The target is an HTH arsR-type domain-containing protein.

Target sequence: MVGTNARVAELAASLKLLGDPTRLTLLSYLKQKELCVCELVDALNVSQPAISQHLKKLRLAGIVQERKQGTWVYYSLNQQLPDYVSVILKALPDQQLPSCDNPNCCK

Starting nanobody, numbered sequentially along the chain: EVQLVESGGGLVQTGDSLRLSCAASGSTSFFLVMAWFRQAPGKQRELVARVLLGVNAQYADFAKVRFTISRDTAKQTVYLQMSSLRPEDTAVYYCAVLYDLDEYWGQGTQVTVSS

The predicted pose of the binder on its target:
Amino acid sequence: MVGTNARVAELAASLKLLGDPTRLTLLSYLKQKELCVCELVDALNVSQPAISQHLKKLRLAGIVQERKQGTWVYYSLNQQLPDYVSVILKALPDQQLPSCDNPNCCK
Amino acid sequence: EVQLVESGGGLVQTGDSLRLSCAASGSTSFFLVMAWFRQAPGKQRELVARVLLGVNAQYADFAKVRFTISRDTAKQTVYLQMSSLRPEDTAVYYCAVLYDLDEYWGQGTQVTVSS
């Protein structure tokens, strides 16, 4: 069947993006505060390349936004998210915000 | 395998309009995101506009008034209507899509705006 319900397919693709434990964990932190990449690496204990790959997908999809300041890159939630995304984020638990002990970490 | 072909770039004068097109091929599935980015010489690639799943188009601040993104889902094509072009809009414009969680980028189309 050509021209399947495009809205159902769109929603399915979005849910597939969000259906990753690492990406949901990133979002549970970012819903509370803007954080830099090193803070997220420290909080999730996942390699920086892996964190960056997840953030890149979320950024392209418009769920997070990037802000560069000097040598640091910060991420935050986009201010205008689809309602279904907002509902999913509200279902996530709050996280203990990271305290990056690395002296080279953004502060 | 997704392939993206941008077209519609060129040399225009300040105040002119251009319409960029990006046709996606090699997939029968829906794209979650279709977007336009641009990169001027010596600058970082920056978002121009994106259109998301059933949601309002999102624009960079410089584009909100002068540019309009739209999509034709049946043709799997995204458009960027650019009006009131300025020399600062001179850049290579890239189409990007997110399909099955992977990013795909076109080769880019040059837009040059002369004074």

All structures and outcomes here are a model's predictions, unverified by experiment.

I need a binder at least as good as the starting one. Does V55→I in CDR2 clear that bar?

Result: Yes, it is predicted to roughly match it. Neither version settles reliably on the target, so the extra carbon's role is unclear. The start remains the working design.

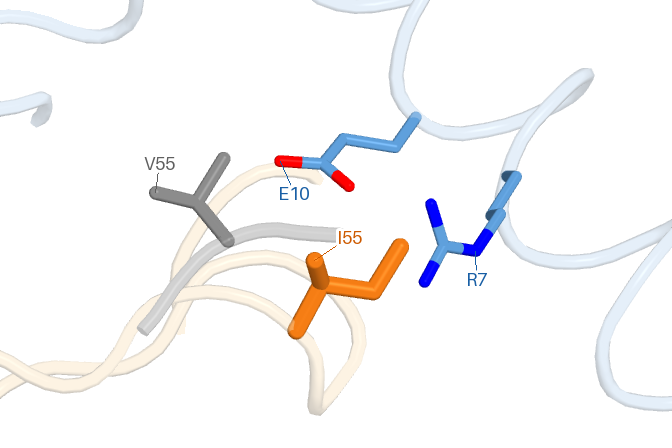
V55→I near target R7 and E10, with the old binder overlaid on the new pose; the old side chain is gray, the new one orange and target residues blue. Throughout, dashed lines are the polar contacts of just the one model drawn; some don't hold up in repeat predictions, and the text doesn't count them.

Would L53→V in CDR2 help or hurt the interaction?

Result: Neither, really, in the model. The binder's placement stays uncertain with the shorter side chain, and L53 is kept.

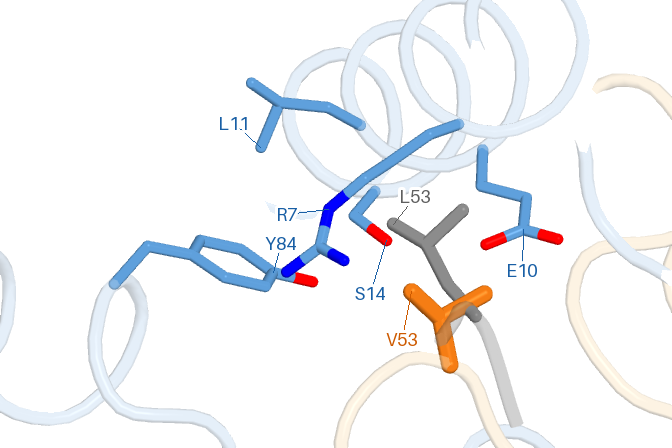
L53→V with target R7, E10, L11, S14 and Y84.

Can you tell me whether L32→I in CDR1 with L98→M in CDR3 improves or worsens binding?

Result: It improves predicted binding, and this mutant becomes the working design. A definite binding position emerges, with I32 against target A13 and S14, and M98 against target K57 and L60. Branched isoleucine may suit those small helical residues, while flexible methionine can follow lysine's hydrocarbon stem. Either change could be responsible.

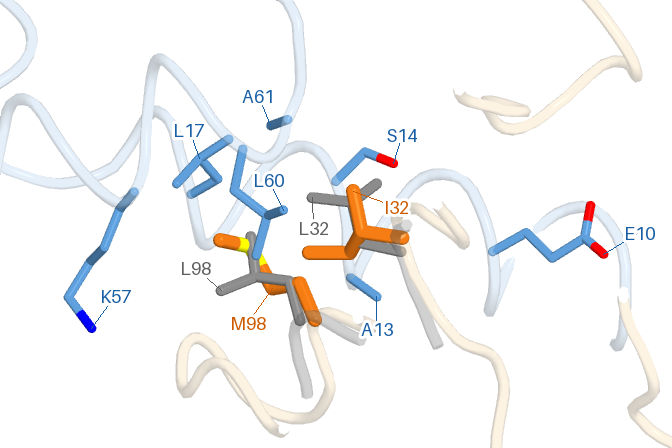
L32→I and L98→M with target A13, S14, K57 and L60.

Does F30→G in CDR1 hold up against the working design?

Result: Yes, it is predicted to surpass it, and is carried forward. The phenylalanine lay against target A6, A9 and E10, whereas glycine only skims A9, E10 and A13. Elsewhere, binder L53 gains target L11, and V55 gains target Q80 and P82. Removing the ring may let CDR2 sit closer.

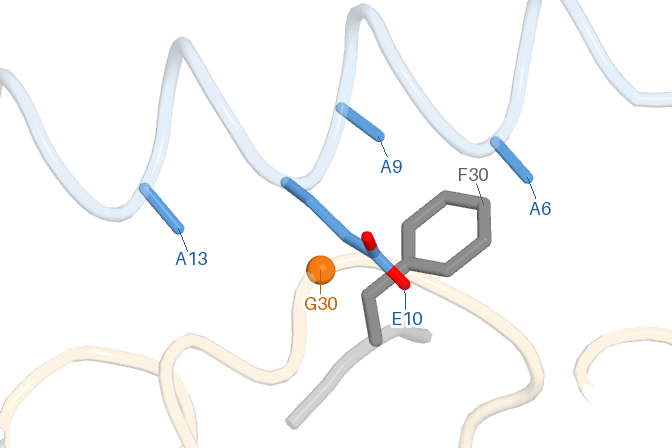
F30→G with target A6, A9, E10 and A13.

Would R50→Y with L52→V, both in CDR2, help or hurt?

Result: They hurt predicted binding greatly and are discarded. Binder R50 hydrogen-bonded to the backbone of target R59 and rested on G62, while L52 met target A61 and G62. The mutant has no dependable placement. Tyrosine may lack arginine's flexible reach to that backbone, though valine could share the blame.

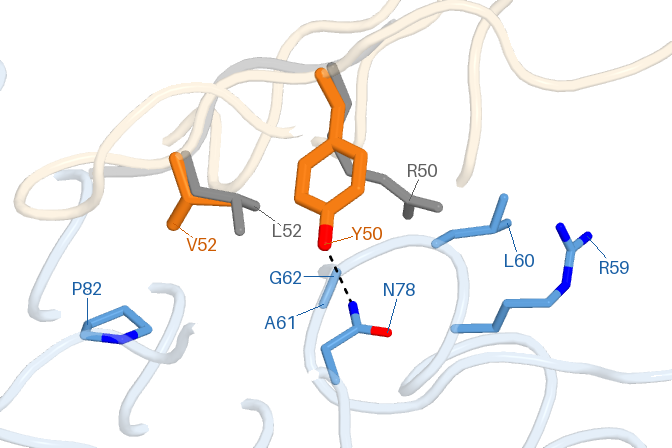
R50→Y and L52→V with target R59, L60, A61 and G62.

Does A57→P in CDR2 improve or worsen binding?

Result: Neither; it looks neutral in the model, so A57 stays. Both residues merely graze target Q80. Binder V55 loses its own contact with Q80 at no evident cost, suggesting that contact matters little.

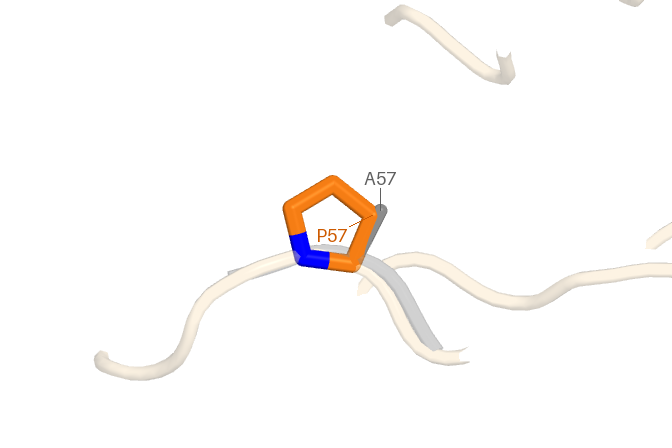
A57→P, with no target residue close enough to draw.

Is a mutant with F31→I in CDR1, L52→P in CDR2 and M98→L in CDR3 at least as good as the working design?

Result: No, it is predicted to fall short and is set aside. Position 31 still only brushes target E10. Proline gives up leucine's fit against target A61 and G62, just skimming A61. L98 keeps target L60 but trades K57 for A61, and V55 loses target Q80. The cost cannot be assigned to any one change.

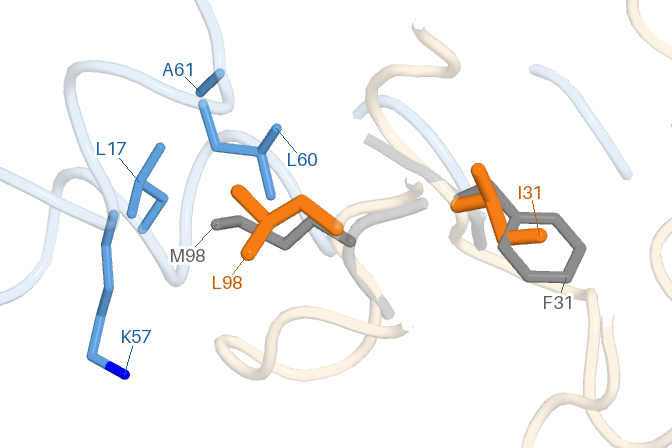
M98→L and F31→I with target L17, K57, L60 and A61.

Would F31→H in CDR1 help or hurt?

Result: Neither, as modelled, and F31 stays. Both rings make only glancing contact with target E10, so this position probably contributes little to the interface.

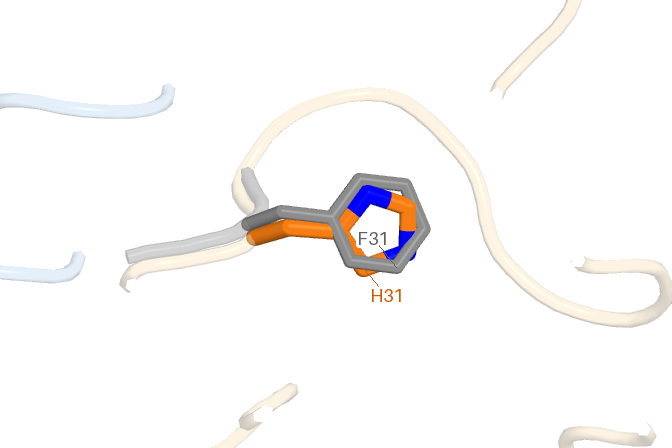
F31→H, with no target residue close enough to draw.

Do S29→P and V33→I in CDR1, with M98→D in CDR3, improve or worsen binding?

Result: They worsen predicted binding sharply and are dropped. The model can no longer place the binder reliably. S29 only grazed target A6 and A9, but V33 sat against target L60 and A61, and M98 against K57 and L60. Burying aspartate's charge beside L60 is plausibly costly, although the extra bulk at 33 or the proline may also matter.

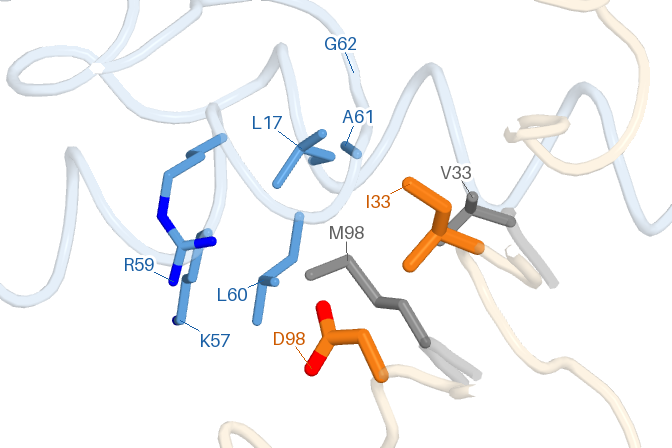
M98→D and V33→I with target K57, L60 and A61.

Can V33→D in CDR1, with A96→I and E103→S in CDR3, match the working design?

Result: No, the prediction falls far short, and none is kept. All three original residues lay at target L60, A96 only lightly, and E103 also formed a salt bridge with target K56. The mutant's position becomes uncertain. It puts charge and bulk beside a hydrophobic patch while removing an ion pair, any of which could do harm.

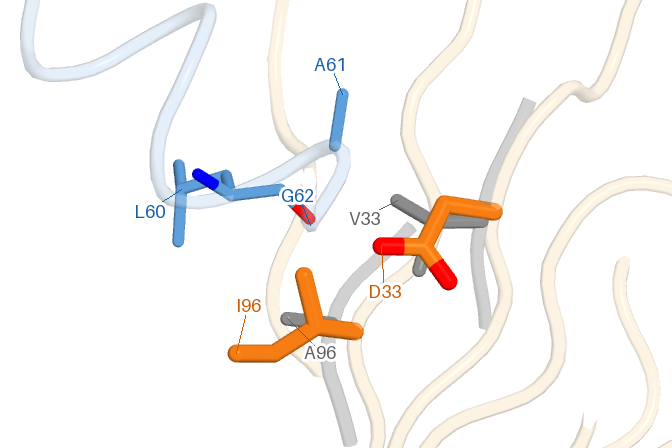
V33→D and A96→I with target L60, A61 and G62.

Would R50→W with L52→Y in CDR2 help or hurt?

Result: They hurt badly in the model and are discarded. No clear binding arrangement replaces R50's hydrogen bond to the target R59 backbone or L52's contacts with target A61 and G62. Two large rings may crowd this stretch, and again the arginine is missing.

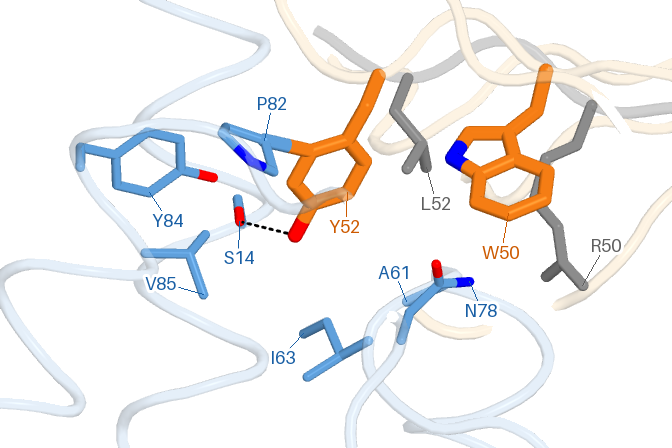
R50→W and L52→Y with target A61, N78, P82 and Y84.

Do G54→F and V55→G in CDR2, with Y99→R in CDR3, improve or worsen binding?

Result: They improve computed binding, giving a new working design. G54 only brushed target R7 and P82, but F54 lies against R7 and Y84, whose flat groups suit an aromatic ring. G55 gives up valine's contacts with target Q80, L81 and P82, and position 99 has no lasting contact before or after.

Binder L52 and N56 now reach target P82, L53 trades target R7 for Y84, and L101 loses target K16. The new ring is the likeliest contributor, though it is not tested alone.

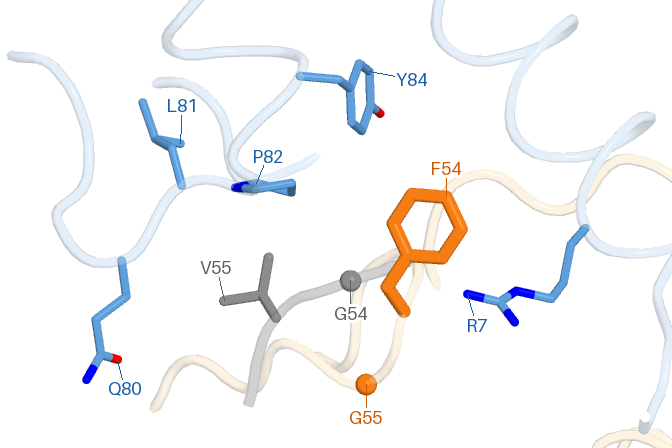
G54→F and V55→G with target R7, Q80, L81, P82 and Y84.

Does I32→L in CDR1 with L101→S in CDR3 meet the working design's standard?

Result: No, it is predicted to fall far below, and both changes are dropped. I32 fitted against target A13 and S14, while L101 met target L17 and hydrogen-bonded through its backbone to K57. The binder now lacks a reliable position. Serine could still make that backbone bond, so lost hydrophobic contact or the altered shape at 32 is a likelier cause.

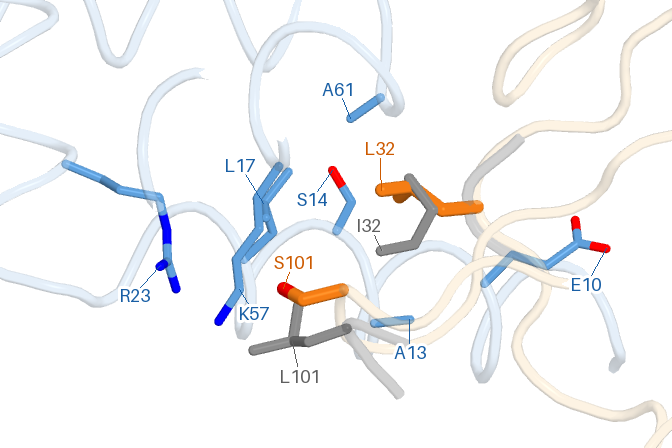
I32→L and L101→S with target A13, S14, L17 and K57.

Would L53→A in CDR2 with D100→N in CDR3 help or hurt?

Result: They help, according to the model, and both are adopted. Leucine touched target E10, L11 and Y84; alanine keeps E10 and adds a backbone hydrogen bond to target R7. Binder F54 gains target E10, while N56 loses P82. N100 brushes target A13, where aspartate had no consistent contact. The smaller residue may let CDR2 approach the helix, but removing the charge at 100 could also contribute.

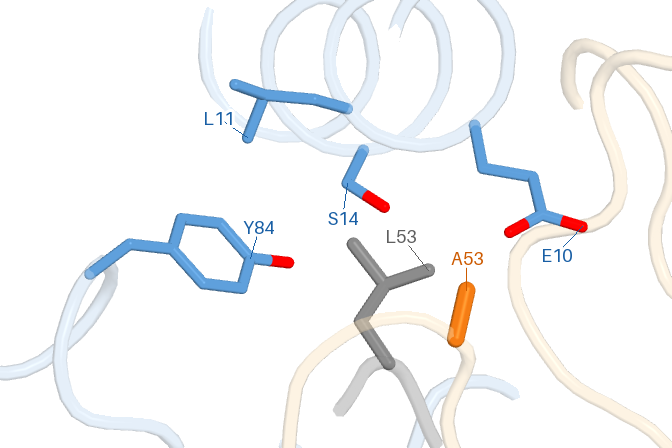
L53→A with target E10, L11, S14 and Y84.

Does L52→P alone, in CDR2, improve or worsen binding?

Result: It improves predicted binding and joins the working design. Leucine rested on target P82, whereas proline only skims target A61, so contacts do not explain the gain. Proline may stiffen the remodelled loop in a useful shape. Its earlier appearance in a poorer mutant came with two other changes and a different CDR2.

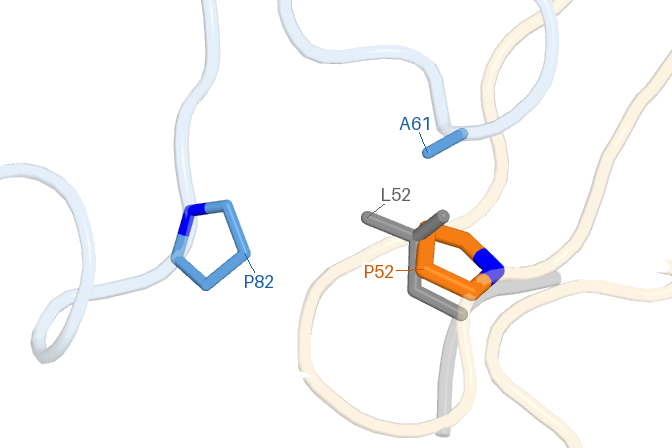
L52→P with target A61 and P82.

Is V33→A in CDR1 with F54→G in CDR2 as good as the working design?

Result: No, it is predicted to be far worse and is not kept. A33 retains target A61 but loses L60. Without its ring, position 54 loses target R7, E10, L11 and Y84 and only grazes P82. Binder A53's hydrogen bond to R7 also disappears, and I32's new contact with target A61 apparently cannot compensate for two trimmed hydrophobic side chains.

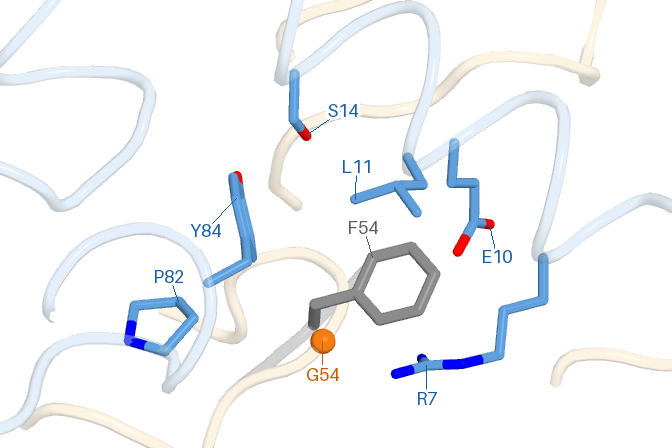
F54→G with target R7, E10, L11, P82 and Y84.

Would R50→H with P52→M in CDR2 help or hurt?

Result: They hurt modelled binding severely and are dropped. Histidine still touches target G62 but loses arginine's hydrogen bonds to the R59 and L60 backbone. Binder Q58 also loses its bond to the G62 backbone. M52 reaches target A61, G62 and P82, and I32 gains A61, but this added packing seems a poor exchange for hydrogen bonds and proline's rigidity.

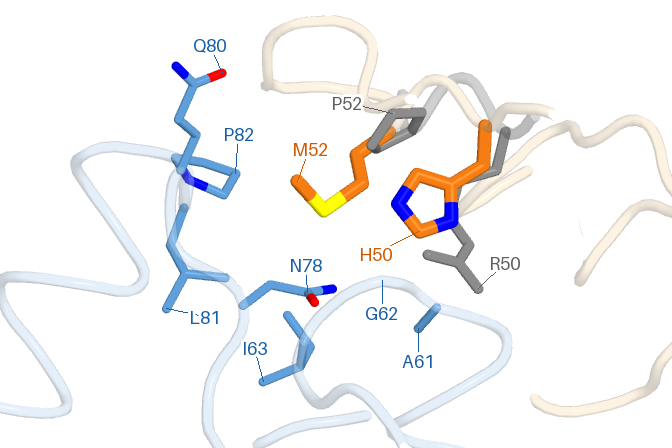
R50→H and P52→M with target A61, G62, N78 and P82.

The best design carries F30→G, L32→I, L52→P, L53→A, G54→F, V55→G, L98→M, Y99→R and D100→N. It is predicted to bind far better than the start, with a confidently modelled interface.

Final sequence: EVQLVESGGGLVQTGDSLRLSCAASGSTSGFIVMAWFRQAPGKQRELVARVPAFGNAQYADFAKVRFTISRDTAKQTVYLQMSSLRPEDTAVYYCAVMRNLDEYWGQGTQVTVSS

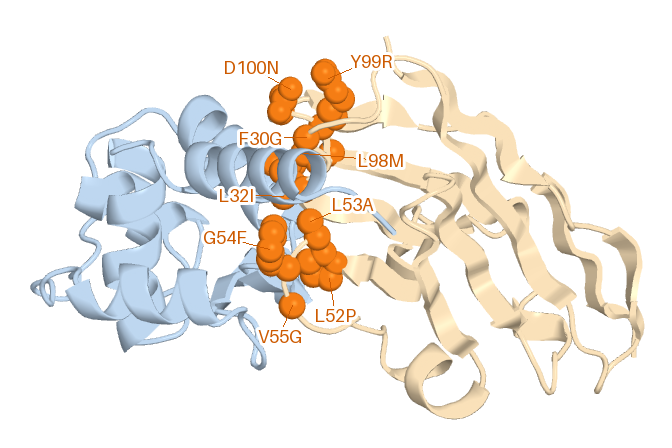
The whole final complex, with the target pale blue, the binder pale orange and side chains that differ from the start as orange spheres.

The predictions favor hydrophobic cover on this target's helices: binder V33, F37 and M98 around target L60, I32 against target A13, S14 and L17, and L101 against K16 and L17. They also favor an aromatic ring at binder position 54, meeting target R7, E10, L11 and Y84, alongside a small residue at 53, proline at 52 and glycine at 30.

Polar contacts complete the modelled interface. Binder R50 hydrogen-bonds to the target R59 and L60 backbone, Q58 to G62 and N78, and Q44 to K68. The backbones of binder A53 and L101 bond to target R7 and K57, while binder R71 and E103 form salt bridges with target E10 and K56. Binder positions 31 and 57 appear more tolerant.

The predictions argue against replacing R50, placing acidic residues at 33 or 98, and shrinking V33, F54 or L101, although each of these warnings comes from mutants with several changes.